The target is a NusB/RsmB/TIM44 domain-containing protein from Mycoplasmatota, possibly a single domain of it: MQNRRQFRLGIINVLYRYELMDQKINVNELFDSESNLSNEQFSHLEKIAKNYDFYKKAVSQFLKEGWSWERISPLIRAILINGAHELMSIEPKIIINESVEITKYYFEDEKNFYKMVNAILEKVYKFFVINEVILKKQD

The starting design is an 89-residue minibinder: MKKRTRKLMNKFAKKASDHLRETSKNNPKDFKLLLKYRDRIRDILKKIREKAKDGDITKEEEKEFQKEADEAEEDYKAELKAAKEKENQ

Co-folded model of the target and the binder:
Amino acid sequence: MQNRRQFRLGIINVLYRYELMDQKINVNELFDSESNLSNEQFSHLEKIAKNYDFYKKAVSQFLKEGWSWERISPLIRAILINGAHELMSIEPKIIINESVEITKYYFEDEKNFYKMVNAILEKVYKFFVINEVILKKQD
Amino acid sequence: MKKRTRKLMNKFAKKASDHLRETSKNNPKDFKLLLKYRDRIRDILKKIREKAKDGDITKEEEKEFQKEADEAEEDYKAELKAAKEKENQ
């Protein structure tokens, strides 16, 4: 479990970097500046980069009234984007729990942040299932 | 975005993300100091984007932004060091 947590923290750290810049991920830049990323982490980030606008749109539709993507902390954006991506392939209870625990890790005294992450990712998952973006377990 | 601008923005954002990686383990007060630094870097990144609207930033502009980023980082390191020394007393 610690290895998967550290894997995700590394992903989120890179996403955070690009959210600070308000720029799209460029994987070529990562080869020069992120020497500690594994091949699996690079592949993970490539998939996020390819589908980023889709994940941003999916997350953004479930923000609370009065909230916009621009108002969300860069770190929370990173957690939500990675969470949306992993929901495509991994059990939602696992991904939502991990995303909430990572949010608590950074923002331990701020209940509103991890409650927001939980609520948004639950709705994103249901949206993915209803719109057949992901298939329920087959066979 | 032009070569010098993107290279400089990456440099500042990478430093900020490295500090997040280093700070995130143990101390809520350290995280507050990090967020203060993060906000200063975000402001600098916004200024860089504004300056670069009509073309790449100049070497003179790059020096000025580098000075701002260095000051933000030095203030963060000093505040973090002071907080750590107080904890050890």

The site centres on a target helix carrying N13, Y16, R17, L20 and M21. Beside it lies a hydrophobic patch formed by the target's P74, L75, Y106 and F107, while its D22, E29 and E34 supply negative charge around the edges. The binder meets this surface with its first two helices.

All structures and binding effects here are model predictions, and none is an experimental finding. Each trial makes one swap in the running best, beginning with the starting design.

## Trial 1: L35F

Does L35F compromise binding relative to the starting design? No, it is a predicted improvement. On the binder's second helix, L35 makes no consistent contact with the target, whereas phenylalanine reaches the target's L75, Y106 and F107. Nearby, binder F31 trades target F107 for Y105, and farther away binder R6 stops resting against target E29.

The likely benefit is that the larger ring covers hydrophobic surface that leucine leaves open. L35F is carried forward.

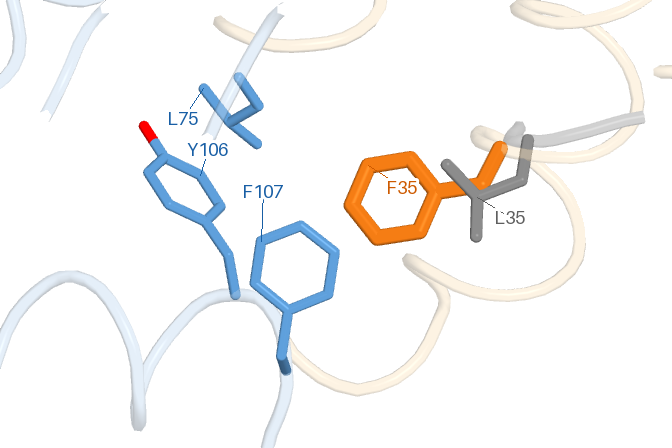
L35F beside target L75, Y106 and F107, with the old side chain in gray, the new one in orange and target residues in blue. The close-ups each come from a single predicted structure, whose polar contacts are dashed; some don't hold up in repeat predictions, and the text doesn't count them.

## Trial 2: S17E

Does S17E damage binding to the target? It doesn't; predicted binding is about level. S17, on the binder's first helix, lies against target Y16 and R17 and makes a backbone hydrogen bond to target N13.

Glutamate touches the target's N13 and R17, forming a salt bridge with the latter. However, binder K14 loses contact with target S33 and E34, and binder R21 loses its hydrogen bond to target N13. The gains and losses may cancel, and serine stays.

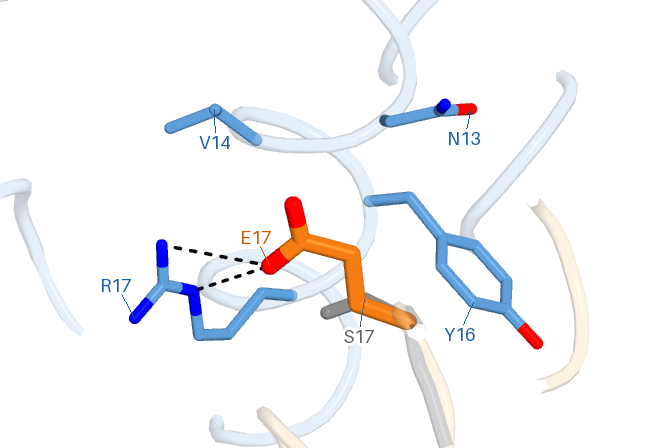
S17E with target N13, V14, Y16 and R17.

## Trial 3: S17H

Does the S17H variant outperform the running best? No, it is predicted to underperform by a wide margin. Histidine touches target N13, V14 and R17 and hydrogen-bonds to target E34, but serine's contact with target Y16 and the backbone bond to N13 are gone. Binder K14 and R21 also lose packing against target E34 and N13, respectively.

A rigid ring may be too bulky this close to the target helix, whatever new contacts it offers. The swap is dropped.

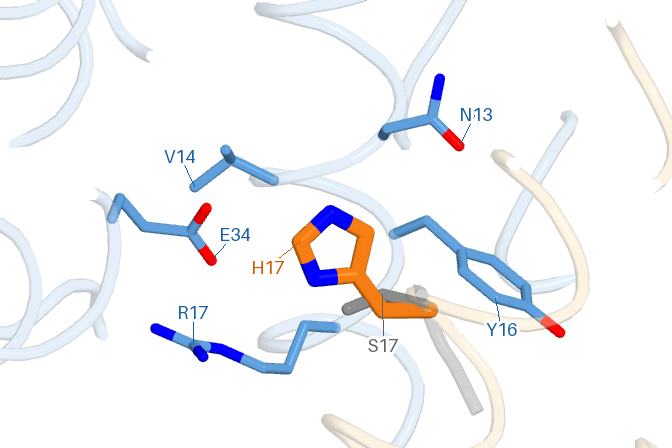
S17H among target N13, V14, Y16, R17 and E34.

## Trial 4: L20Y

Does L20Y favour binding or disfavour it? The prediction strongly disfavours it. The binder's L20, on the first helix, nestles among target Y16, L75 and Y106. With tyrosine there, the binder cannot be placed reliably on the target, so there are no new contacts to inspect.

Plausibly, a space that suits leucine cannot take a longer ring tipped with a polar hydroxyl. Leucine stays.

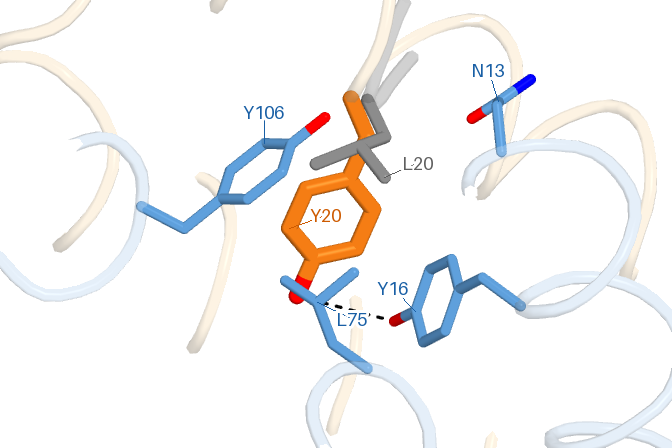
The L20Y position near target N13, Y16, L75 and Y106.

## Trial 5: A13E

Does A13E compromise binding relative to the running best? Yes, severely, according to the model. Binder A13 sits on the first helix with its methyl group against target R17 and M21, and the glutamate variant yields no trustworthy bound structure.

An acid beside the target's arginine might look attractive, but it needs room, and burying a charge is costly. This spot probably fits only something small, and alanine is kept.

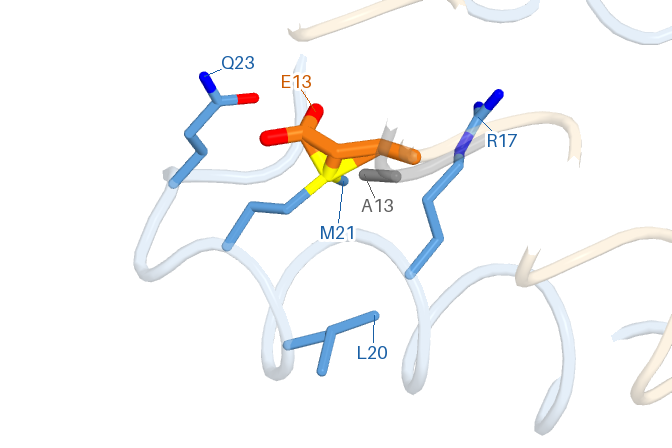
The A13E position near target R17, L20, M21 and Q23.

## Trial 6: L45R

Is binding damaged by L45R? It is; predicted binding suffers badly. From the binder's second helix, L45 covers the target's L20 and M21. With arginine in its place, the model finds no convincing arrangement of the complex.

The likely problem is that a charged group, which prefers water or hydrogen-bond partners, now faces two greasy side chains. The running best is unchanged.

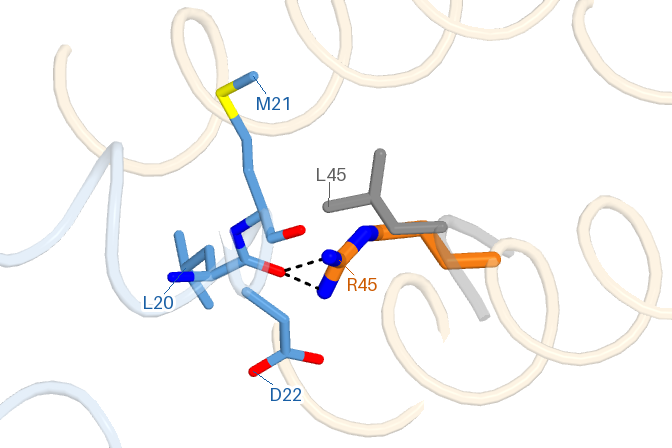
The L45R position near target L20, M21 and D22.

## Trial 7: M9Y

Is it fair to say that M9Y outperforms the running best? No, its computed binding is far worse. M9, on the binder's first helix, rests on target M21. Tyrosine keeps that contact and adds target Q23, while binder R42 gains a salt bridge to target D22.

The neighbours give up ground, though. Binder M1 loses its contact with target Q23, binder R6 its hydrogen bond to that residue, and binder N10 its contact with target M21. The ring may be crowding them out, and methionine stays.

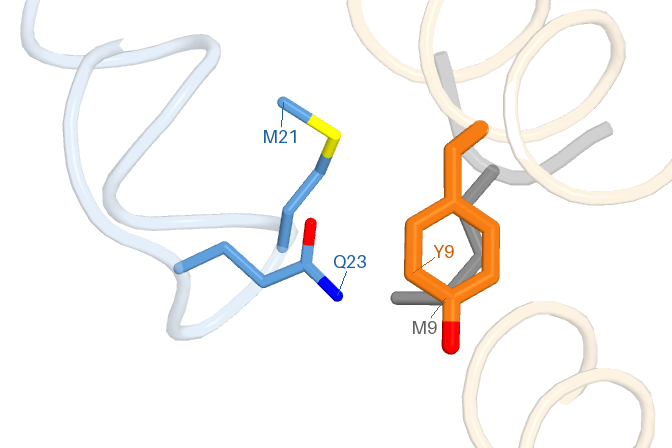
M9Y beside target M21 and Q23.

## Trial 8: S17A

Does S17A favour binding or disfavour it? Neither, the prediction suggests. Like serine, alanine touches target Y16 and R17, and it keeps the backbone hydrogen bond to target N13. Target E34 loses its contact with binder K14 and ends up near the similarly charged binder D18, at no evident net cost.

Serine's small size seems to matter more here than its hydroxyl. With no clear gain, the swap is left behind.

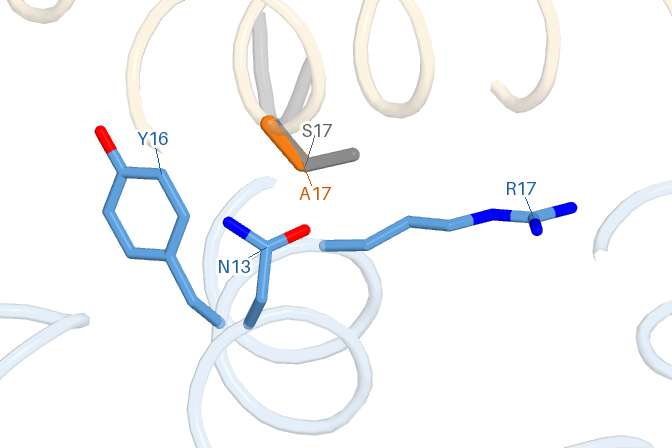
S17A against target N13, Y16 and R17.

## Trial 9: K14D

Does K14D compromise binding? Yes, the predicted loss is large. In the running best, K14 extends from the first helix along target R17, S33 and E34. Aspartate forms a salt bridge with target R17 but brings negative charge close to target E34.

Although binder R42 gains a salt bridge to target D22, binder R49 no longer packs against that residue. Two hydrogen bonds also disappear, from binder N10 to target R17 and from binder R21 to target N13. Repulsion and a disrupted polar network probably outweigh the new bridges, and lysine stays.

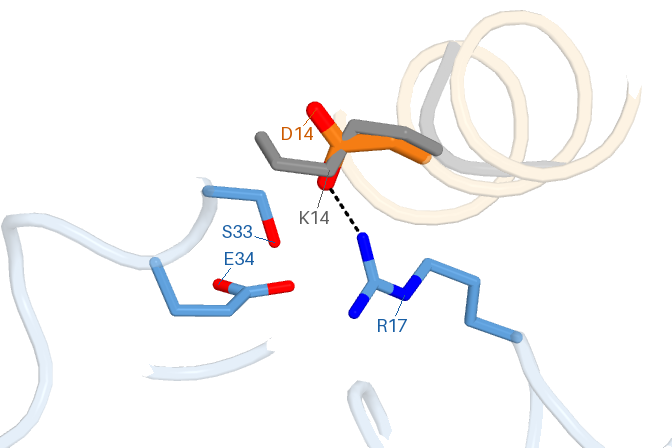
K14D with target R17, S33 and E34.

## Trial 10: R42N

Does R42N harm binding to the target? It does; modelled binding falls sharply. R42, on the binder's second helix, leans on target P74 despite the nearby positive charge of target R77. Asparagine removes that repulsion, but it loses P74 and only grazes target L20.

Binder L45 also leaves target M21, and binder R49 loses its salt bridge to target D22. New contacts from binder R6 to target M21 and from binder R49 to the backbone of target L20 apparently cannot compensate. Arginine's long hydrocarbon stem may be its useful part here. The swap is rejected.

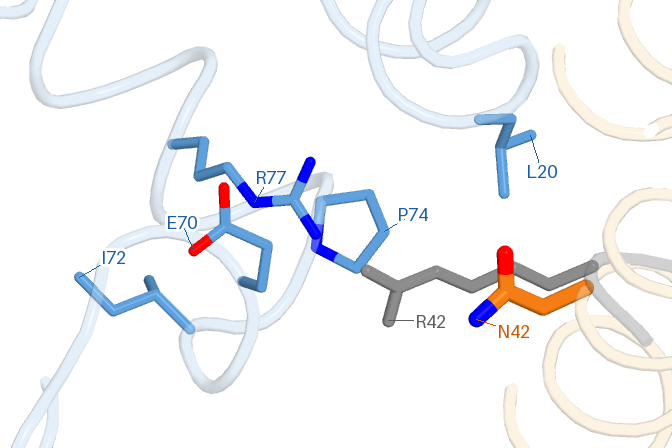
R42N near target L20, P74 and R77.

## Trial 11: S17L

Does the S17L variant beat the running best? No, it is predicted to fall far short. Leucine touches target N13 and Y16 but gives up the contact with target R17 and the backbone bond to N13. Binder K14 loses target E34, although that also happens with the tolerated alanine and glutamate.

Shape offers a possible explanation: glutamate is slender and can bend toward a charged partner, whereas leucine's fork, like histidine's ring, holds bulk near the backbone. Serine remains.

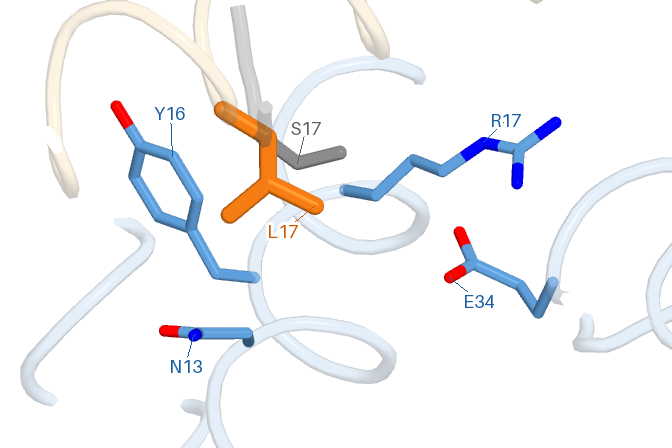
S17L with target N13, Y16, R17 and E34.

## Trial 12: K14V

Is K14V favourable or unfavourable for binding? It is predicted to be unfavourable. Valine still touches target R17 but does not reach target S33 or E34 as lysine does. One helical turn away, binder N10 loses its hydrogen bonds to target R17 and E29, along with its contact with target M21.

A short, uncharged side chain therefore seems to cost both its own contacts and those of a neighbour. Lysine is kept.

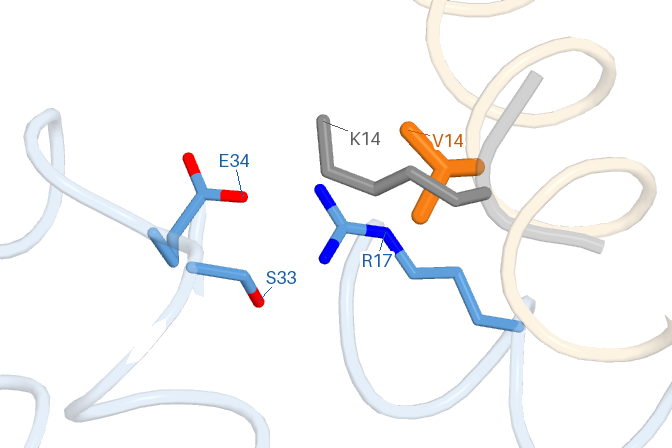
K14V beside target R17, S33 and E34.

## Trial 13: R42L

Does R42L compromise binding relative to the running best? No, the two roughly match in the prediction. Leucine keeps arginine's contact with target P74, adds target L20 and puts no charge near target R77. Binder A13 also picks up target L20, while binder L45 loses target M21.

Set beside the asparagine result, this suggests that position 42 needs enough nonpolar reach to meet the target's proline, with charge optional. Since there is no clear gain, arginine stays.

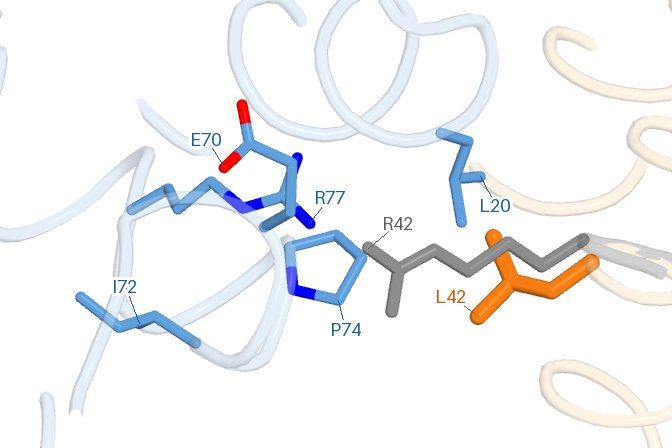
R42L near target L20, P74 and R77.

## Trial 14: K14Y

Does K14Y damage binding? It does; binding is expected to suffer. Of lysine's partners on the target, tyrosine retains only R17, and binder N10 again loses its hydrogen bond to that arginine.

That bond disappears with aspartate, valine and tyrosine alike. Size alone seems insufficient, and a flexible, positive chain may be what reaches toward target E34 while leaving the neighbouring network intact. The swap is dropped.

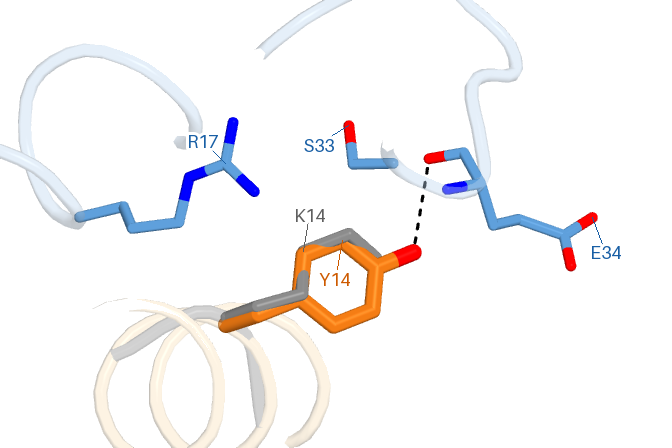
K14Y with target R17, S33 and E34.

## Trial 15: R49E

Can the R49E variant be said to outperform the running best? No, its predicted binding is about on par. R49, on the binder's second helix, lies against target D22, forms a salt bridge with it and hydrogen-bonds to the backbone of target M21. Glutamate replaces all of this with a hydrogen bond to target Q23.

The contacts don't fully explain why reversing the charge costs so little, though salt bridges exposed to water often contribute only modestly. Arginine is retained.

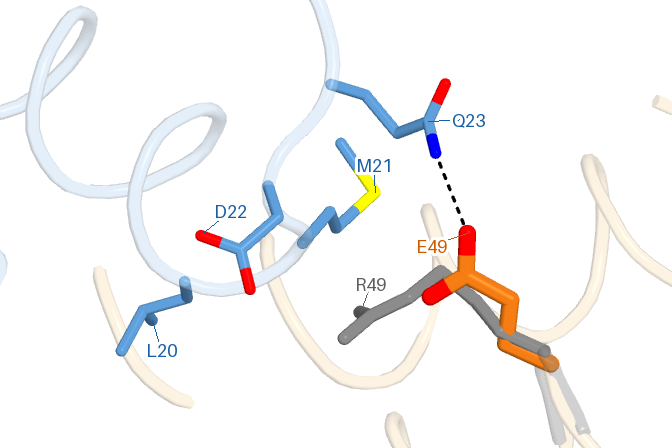
R49E beside target L20, M21, D22 and Q23.

## Trial 16: A13D

Does A13D favour binding or disfavour it? The model disfavours it heavily. Where alanine tucks against target R17 and M21, aspartate leaves the binder without a dependable bound position.

Aspartate is shorter than glutamate yet also fails, which supports the idea of a tight spot with no room for a carboxylate. These two swaps cannot separate the effect of size from that of charge. Alanine stays.

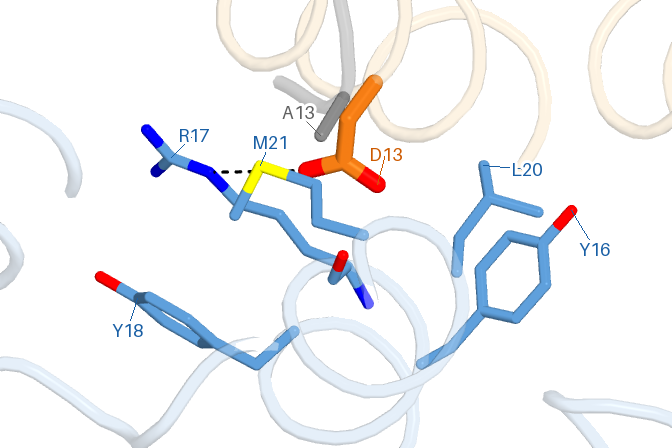
The A13D position near target Y16, R17, Y18, L20 and M21.

## Trial 17: F31M

Does F31M compromise binding relative to the running best? No, predicted binding improves. F31, on the binder's second helix, touches target Y105 and Y106, while methionine touches only Y106.

The gains appear on the first helix. Binder K14 forms a salt bridge with target E34, binder S17 adds a hydrogen bond to target N13, and binder R6 settles back against target E29. Binder R21 meanwhile gives up its own bridge to E34 and its packing against N13. Flexible methionine may let the binder seat itself better, though the local contacts alone don't explain the gain. F31M is carried forward.

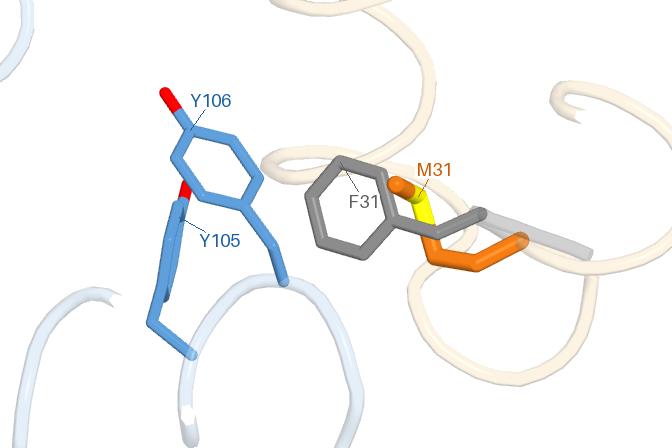
F31M beside target Y105 and Y106.

## What this target wants

The best design overall is L35F+F31M, which is predicted to bind far better than the start: MKKRTRKLMNKFAKKASDHLRETSKNNPKDMKLLFKYRDRIRDILKKIREKAKDGDITKEEEKEFQKEADEAEEDYKAELKAAKEKENQ

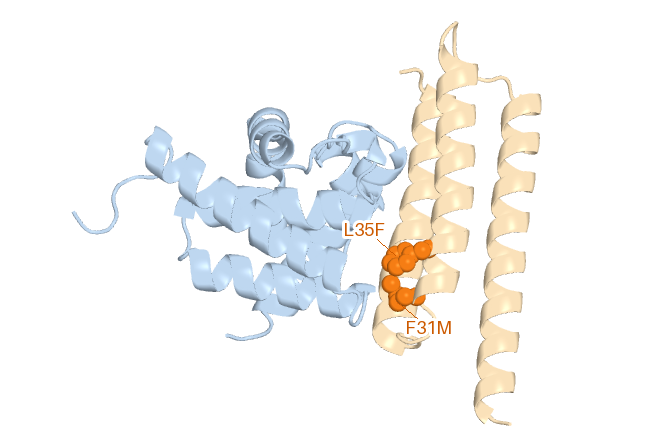
The final complex, with the target in pale blue, the binder in pale orange and the L35F+F31M side chains as orange spheres.

The predictions favour well-fitted nonpolar cover for the target's L75, Y106 and F107. On the binder, that means phenylalanine at 35, leucine at 20 and, with F35 present, methionine at 31. They also favour leucine at 45 over the target's L20 and M21, and a side chain at 42 that reaches target P74, either arginine or leucine.

Close to the target's central helix, the predictions favour alanine at binder position 13 and serine or alanine at 17, where glutamate is also tolerated. Lysine is preferred at 14, near target E34, alongside intact hydrogen bonds from binder N10 to target R17 and E29. Binder position 49 is more forgiving and accepts arginine or glutamate.

The binder changes predicted to hurt are acids at 13, tyrosine at 9 or 20, histidine or leucine at 17, asparagine at 42, arginine at 45 and every replacement tried for K14. On this surface, a new contact seems worth having only when the side chain fits the space and leaves its neighbours' interactions largely in place.